The target is an oxidoreductase molybdopterin-binding domain-containing protein from Xanthomonadaceae.

Target sequence: MRMSWLFCGLLVAAGAVHAKEAPPANLLDPARIATLPRQQARMDVHGHPLQCEGVSLAALLRASGAMPATPLRGADLAKMVRIKARDGYQVAFSLGELDDTLGAREVLLSDRCDGQPLPAEDGPWRLLVPADHRAARAARQVERIEVGP

Starting minibinder, the first reference: GEPEENYVTVNGVKYTIVEYYAIRYADYYKKHDPELYKEMIKDFKKYKKGKLDIKDLLMFQQDKDNYKGAPLSSYKSPEEYEKAAKEFRKALKQ

A model of the two together, with the target as the first chain:
């Protein structure tokens, strides 16, 4: 009785491309930012006091439709904003942390400090988080702003 | 939209926010894409006349879905910005 071993055919990796889920929209939109009120904030960053101007992160999120203009309720309480820097550094804030009726954390998205445009190592956009005890979330060279679970 | 409500100051000179960004984009594309630079000057003139909405400016449309920050990160000093501003305003007069 001859038993033939079936060769498992080498499957050429057929181009079954998994459609990657599209990344969240990038909310870092200079056209929208240009329409928002300018604010100032001060923060000590590694022993260097900065006085910067820019726009409120919460105002940008609201104008983008990613954060309600009304107090957060329901599923929105579980959302966060992720900040992605050019070098891959990332920080996050919950929407509740930013909500004026909850955490009320001031976060400035800045393009100028001490009366000047940001230098290339910091800009074109950076964050200031004046109430943070360390500058760890004052991300430099912000490239993306995304909201999601 | 109306451009005059918010300003930035560079070495004592005031710029509207939209002009502040336009100068930075124009300086970048004058070097890297002269054809786009010409079109940006044309559409910024229309915008100044109220004939084009802020969201339809070519500088913002080109960067929208593929934003890498390159046009806005090309400046290193206020002096470089003031030079680009003079060139931009001169181009608007032509």
């Amino acid at each position: 009785m001859r038993m033939s071993w079936l060769f498992c055919g080498l499957l050429v990796a057929a181009g079954a491309v998994h459609a990657k889920e599209a990344p969240p929209a990038n909310l870092l939109d200079p056209a929208r930012i240009a329409t928002l009120p300018r604010q100032q904030a001060r923060m000590d960053v590694h022993g260097h006091p900065l006085q910067c101007e820019g726009v409120s992160l919460a105002a940008l999120l609201r104008a983008s439709g990613a954060m309600p203009a009304t107090p957060l309720r329901g599923a929105d309480l579980a959302k966060m904003v992720r900040i992605k820097a050019r070098d891959g550094y990332q920080v996050a804030f919950s929407l509740g942390e930013l909500d004026d009726t909850l955490g009320a954390r001031e976060v400035l998205l800045s393009d100028r400090c001490d009366g000047q445009p940001l230098p290339a190592e910091d800009g074109p956009w950076r964050l200031l988080v004046p109430a943070d005890h360390r500058a760890a979330r004052a991300a430099r060279q912000v490239e993306r702003i995304e909201v999601g679970p | 939209g109306e451009p005059e409500e918010n300003y930035v100051t560079v070495n004592g000179v005031k710029y509207t926010i939209v002009e502040y960004y336009a100068i930075r984009y124009a300086d970048y594309y004058k070097k890297h894409d002269p054809e786009l630079y010409k079109e940006m000057i044309k559409d910024f003139k229309k915008y100044k006349k109220g004939k084009l909405d802020i969201k339809d400016l070519l500088m913002f449309q080109q960067d929208k879905d593929n934003y890498k920050g390159a046009p806005l990160s090309s400046y290193k000093s206020p002096e470089e910005y003031e030079k680009a501003a003079k060139e931009f305003r001169k181009a608007l007069k032509q």

All structures and binding outcomes here are computed predictions, not measurements.

## I54→K

The model predicts that I54→K greatly weakens the interface. In the reference, binder loop residue I54 rests against target T35, whereas the mutant has no reliable placement on the target. A flexible, charged lysine is probably a poor replacement for a branched hydrocarbon at this contact. The starting design remains the reference.

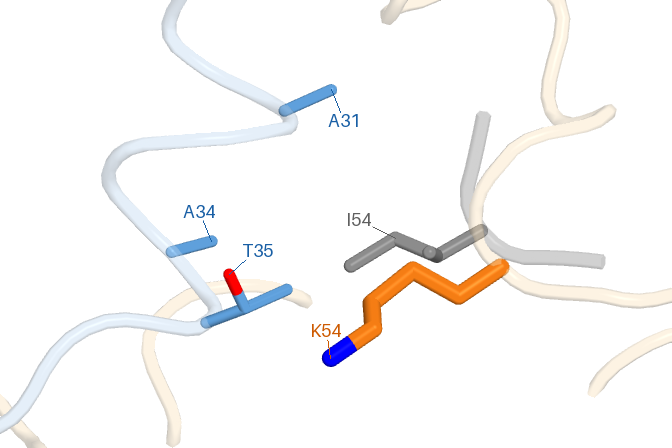
I54→K overlaid on the reference pose, with the old side chain gray, the new one orange, and target A31, A34 and T35 blue. Here and below, any dashes link polar atoms that lie close in one sampled model; the text follows the consensus of the predictions, so the two can differ.

## F60→K

With F60→K installed, the binder is predicted to be far inferior. F60, in the binder's third helix, lies against target P30 and A31, and the mutant cannot be placed with confidence. These small nonpolar residues likely suit an aromatic face much better than a charged chain. F60 stays.

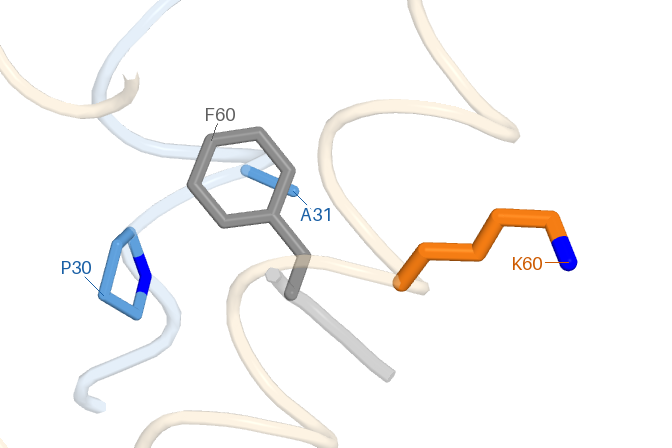
F60→K overlaid on the reference pose, beside target P30 and A31.

## I17→G

When I17→G is introduced, predicted binding improves greatly. I17, in the binder's first helix, presses against target A34 and R38, while glycine only grazes A34. Other binder residues gain packing: V8 with target R38, V18 with A34, and Y21 with D111. Binder T9 loses its backbone hydrogen bond to target R112. Removing the side chain seems to let the helix settle more closely. This mutant becomes the reference.

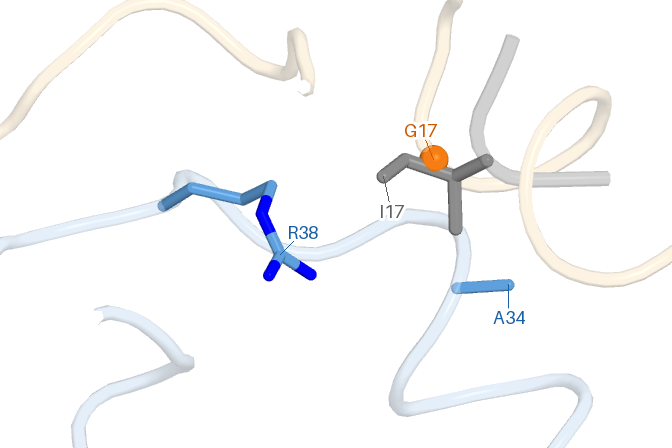
I17→G beside target A34 and R38.

## Y20→A and P78→R

Introducing Y20→A and P78→R is expected to lower binding sharply. Y20, in the binder's first helix, packs against and hydrogen-bonds to target R112, and P78, in its fourth, meets target Q116. No dependable pose emerges for the mutant. Losing the ring or adding a long cation could each be responsible, and neither substitution is kept.

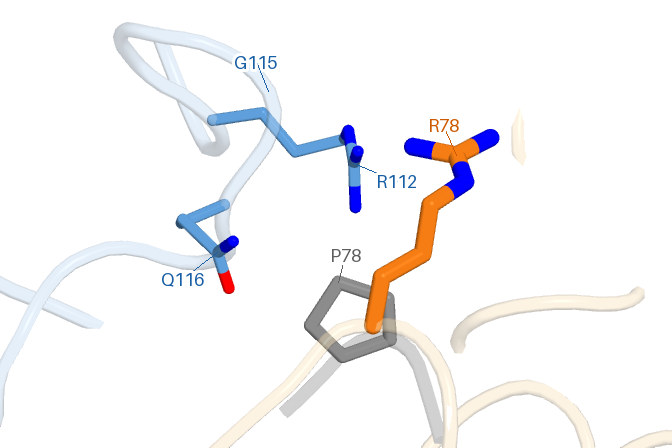
P78→R overlaid on the reference pose, with target R112, G115 and Q116.

## G17→A

Should the binder carry G17→A, its predicted affinity falls. The added methyl sits against target A34, and binder Y67 gains contact with target P124. However, binder V18, Y21 and P78 lose their packing with target A34, D111 and Q116, respectively. Even a methyl appears to prop the helix away, so glycine stays.

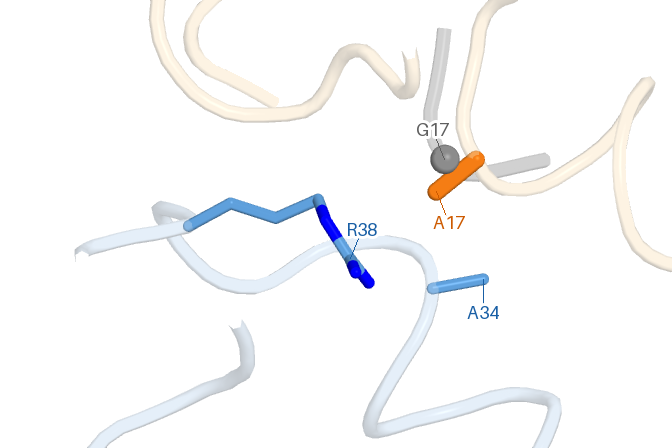
G17→A beside target A34 and R38.

## V10→I and I54→V

The model predicts that V10→I with I54→V strengthens the interface. On the binder's first strand, position 10 gives up a faint contact with target R112. Binder I54 meets target A31 and T35 in the reference, while valine keeps only T35. Farther away, binder Y75 gains target L118 and P119, and binder Y81 gains P117. This wider footprint may explain the gain, though neither substitution can be credited alone. Both enter the reference.

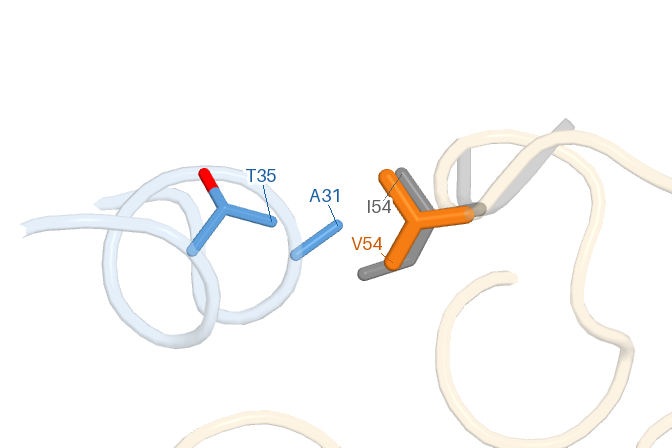
I54→V beside target A31 and T35.

## G17→Y

With G17→Y installed, the modelled binder is much poorer. Where glycine brushes target A34, tyrosine packs against A34 and R38 and hydrogen-bonds to R38 and E53. Binder Y21 also gains a hydrogen bond to R38. Yet the backbone hydrogen bond between binder V18 and target A34 disappears, as does the packing of binder V8 and Y21 against target R38 and P30. The new contacts apparently cannot make up for a displaced helix, and the reference stands.

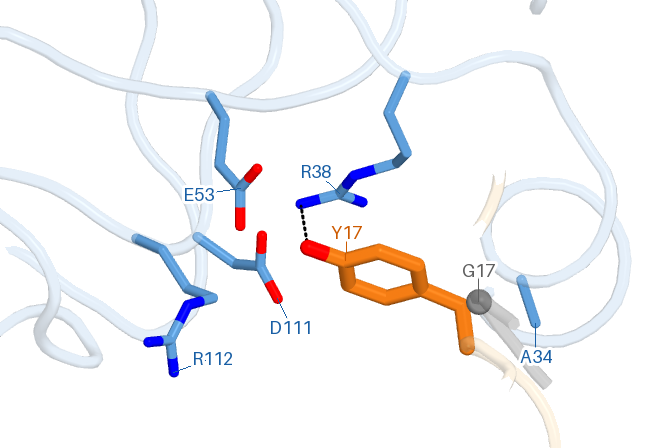
G17→Y among target A34, R38, E53, D111 and R112.

## N6→Y and V8→M

When N6→Y and V8→M are introduced, computed binding declines steeply. Binder loop residue N6 skims target P37 and R38, and strand residue V8 lies against target R38 and R112. The mutant's placement is uncertain. Both replacements are larger, so crowding is plausible at either site. Neither is retained.

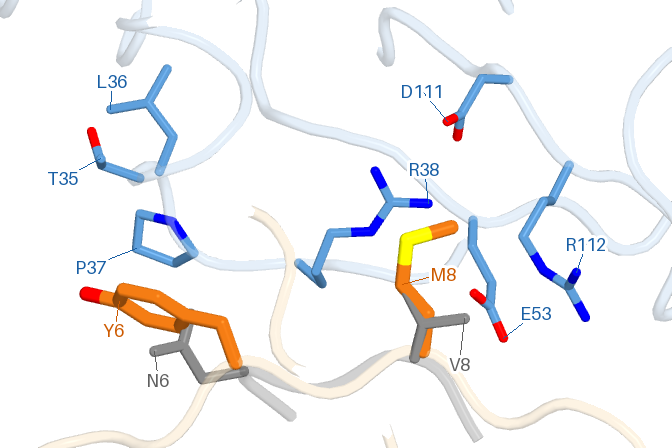
N6→Y and V8→M near target P37, R38 and R112.

## G17→L and L72→I

Introducing G17→L and L72→I is predicted to reduce binding greatly. Binder G17 lies close to target A34, and loop residue L72 covers target P30, P124 and W125. The mutant finds no convincing pose. Bulk at position 17 is a likely cause, given the other residues tried there, but altered branching at 72 may contribute. Both are dropped.

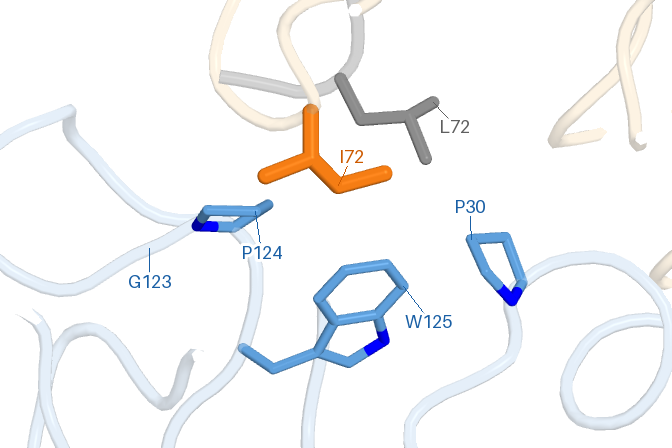
L72→I overlaid on the reference pose, with target P30, P124 and W125.

## F60→I

Should the binder carry F60→I, its expected affinity falls sharply. The ring that covers target P30 and A31 is gone, and the model cannot settle on a pose. Because isoleucine is also nonpolar, this patch seems to need phenylalanine's reach or flat shape as well as its hydrophobicity. F60 is retained.

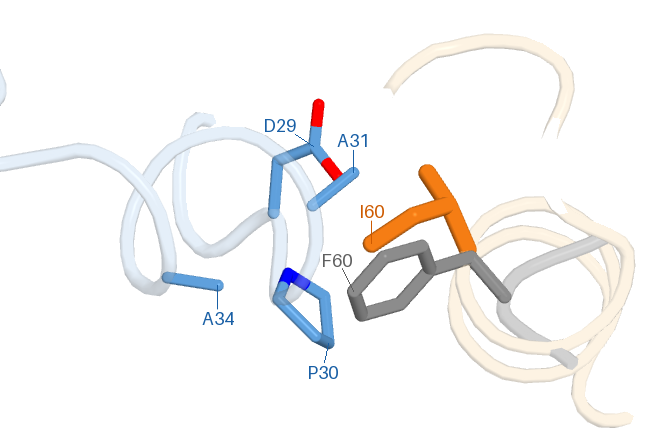
F60→I overlaid on the reference pose, with target D29, P30, A31 and A34.

## Y20→Q and L72→I

The model predicts that Y20→Q with L72→I weakens the interface severely. Binder position 20 trades its packing and hydrogen bond with target R112 for a hydrogen bond to D111. Binder I72 keeps target P124 and W125 but loses P30. The pose shifts, breaking binder V18's backbone bond to target A34 and separating binder Y21 and Y75 from target P30 and L118. Either substitution could drive this, and neither is kept.

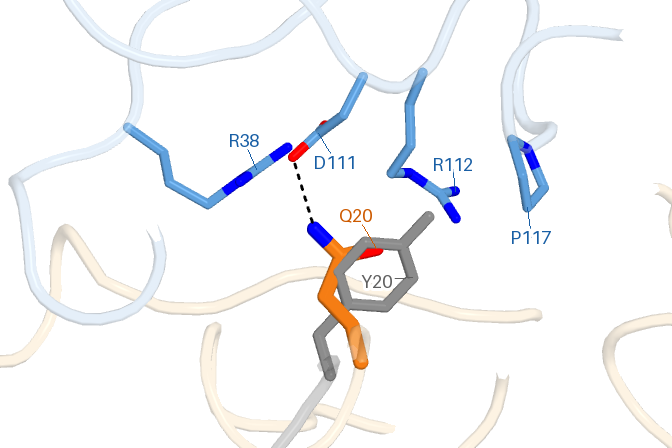
Y20→Q with target R38, D111, R112 and P117.

## Y21→K

With Y21→K installed, the binder is expected to be far weaker. Y21, in its first helix, nestles against target P30, A34 and W125 and hydrogen-bonds to D111 and W125. The mutant has no trustworthy pose. Lysine could in principle pair with D111, but presumably cannot replace a ring that supplies both packing and a well-placed hydroxyl. Y21 stays.

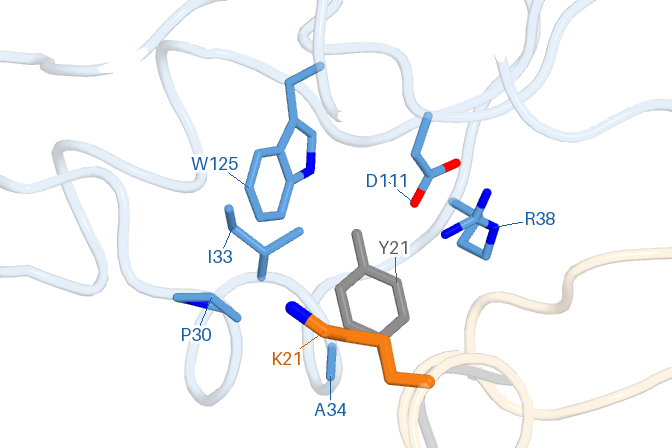
Y21→K overlaid on the reference pose, near target P30, A34, D111 and W125.

## E5→I and V54→L

When E5→I and V54→L are introduced, predicted binding drops greatly. Binder loop residue E5 skims target R38, Q39 and Q40, while isoleucine grazes only R38. Leucine at 54 replaces valine's packing against target T35 with glancing contacts to A31 and T35. The binder shifts: its I10, Y21 and Y25 gain target R112, I33 and P30, but its L72 loses P30 and its Y75 loses L118 and P119. The longer leucine may fit poorly, though its effect is not isolated. The reference is unchanged.

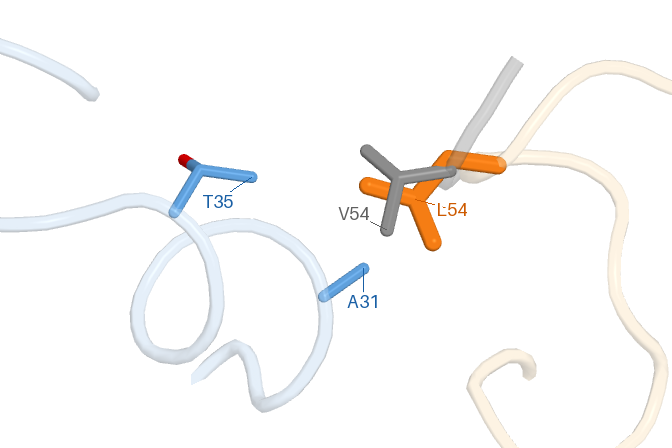
V54→L beside target A31 and T35.

## E5→N and F60→R

Introducing E5→N and F60→R lowers modelled binding drastically, leaving no reliable pose. Binder E5 has only light contacts, whereas F60 covers target P30 and A31. A charge over that nonpolar patch is the likelier cause, in line with F60→K, although E5→N is not tested alone. Both are discarded.

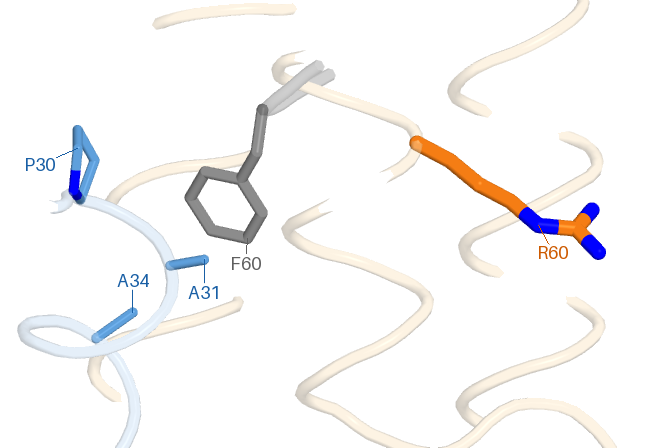
F60→R overlaid on the reference pose, with target P30, A31 and A34.

## D53→P and V54→I

Should the binder carry D53→P and V54→I, its computed affinity falls. Binder position 53 has no stable target contact before or after, and isoleucine at 54 only brushes target A31 and T35, where valine sits firmly against T35. Binder Y21, R24 and Y75 gain contacts, but L72, P78 and Y81 lose target P30, Q116 and P117. A stiffer loop or the larger side chain could be responsible. Neither is carried forward.

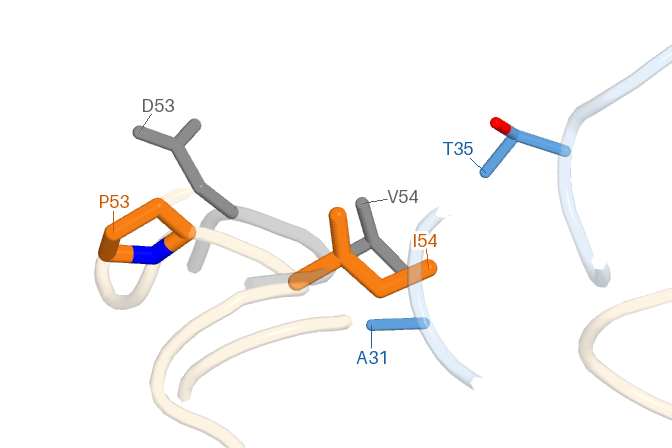
D53→P and V54→I with target A31 and T35.

## L52→K and Y75→P

The model predicts that L52→K with Y75→P weakens the interface. Both lie in binder loops, and position 52 makes no lasting target contact in either form. Y75 spans target L118 and P119, whereas proline scarcely reaches P117, and binder Y81 loses its hold on P117. The missing ring is the more plausible cause, but the pair cannot be separated. The reference stands.

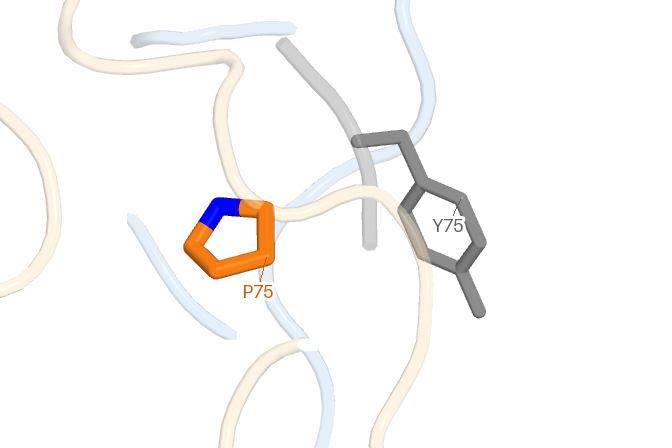
Y75→P with the reference binder overlaid on the mutant's pose and no target residue near enough to draw.

## Y7→H and Y20→F

With Y7→H and Y20→F installed, the binder is predicted to be about equivalent. Binder loop position 7 keeps a light touch on target R38 and loses one on E53. Phenylalanine at 20 leaves target R112 to pack against D111 and P117. Binder Y21 gains target I33, while binder V18 loses its backbone bond to A34. This suggests that the ring at 20 matters more than its hydroxyl. With no clear gain, the reference stays.

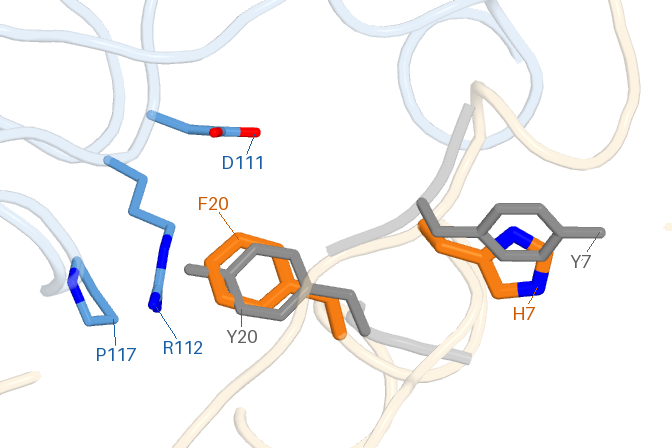
Y7→H and Y20→F with target D111, R112 and P117.

## Y20→T and F60→W

When Y20→T and F60→W are introduced, expected binding declines greatly, and the binder adopts a different pose. Its position 20 moves from target R112 to P30 and W125, and its position 60 from target P30 and A31 to P117. Shrinking one anchor while enlarging another probably spoils the original fit. Neither substitution is kept.

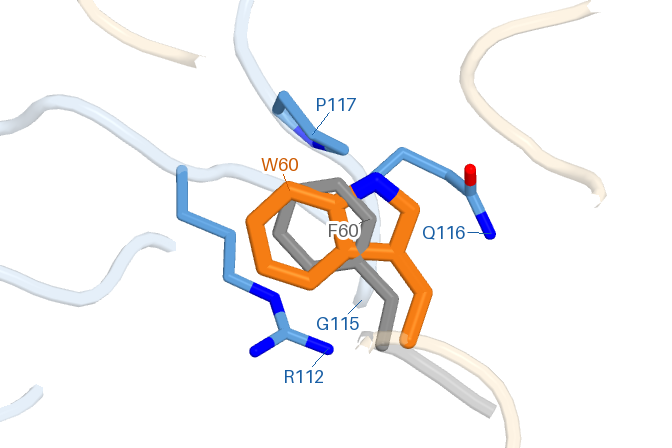
F60→W with the reference binder overlaid on the mutant's pose, near target R112, G115, Q116 and P117.

## Final design and target preferences

The best design carries V10→I, I17→G and I54→V. It is predicted to bind far better than the start, with a confidently modelled interface.

Final sequence: GEPEENYVTINGVKYTGVEYYAIRYADYYKKHDPELYKEMIKDFKKYKKGKLDVKDLLMFQQDKDNYKGAPLSSYKSPEEYEKAAKEFRKALKQ

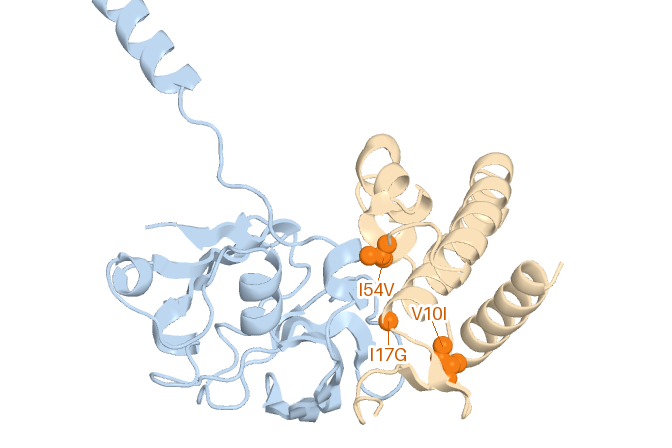
The final complex, with the target pale blue, the binder pale orange and side chains that differ from the start as orange spheres.

The predictions favor a first helix lying close against target A34, with glycine at binder position 17 and a backbone hydrogen bond from V18. Beside it, they favor an aromatic ring at 20 and tyrosine at 21, which joins nonpolar packing to hydrogen bonds with target D111 and W125. The surface around target P30 is best served by binder F60 and L72. Compact valines suit binder position 8, against target R38 and R112, and position 54, against T35. Binder Y75, P78 and Y81 extend the interface along the target's Q116–P119 loop.

The clearest things to avoid are any side chain at binder position 17, lysine at 21 or 54, and a charged or aliphatic replacement for F60. The preferences at 8, 20, 72, 75 and 78, and for valine at 54, are less certain because they rest on paired substitutions.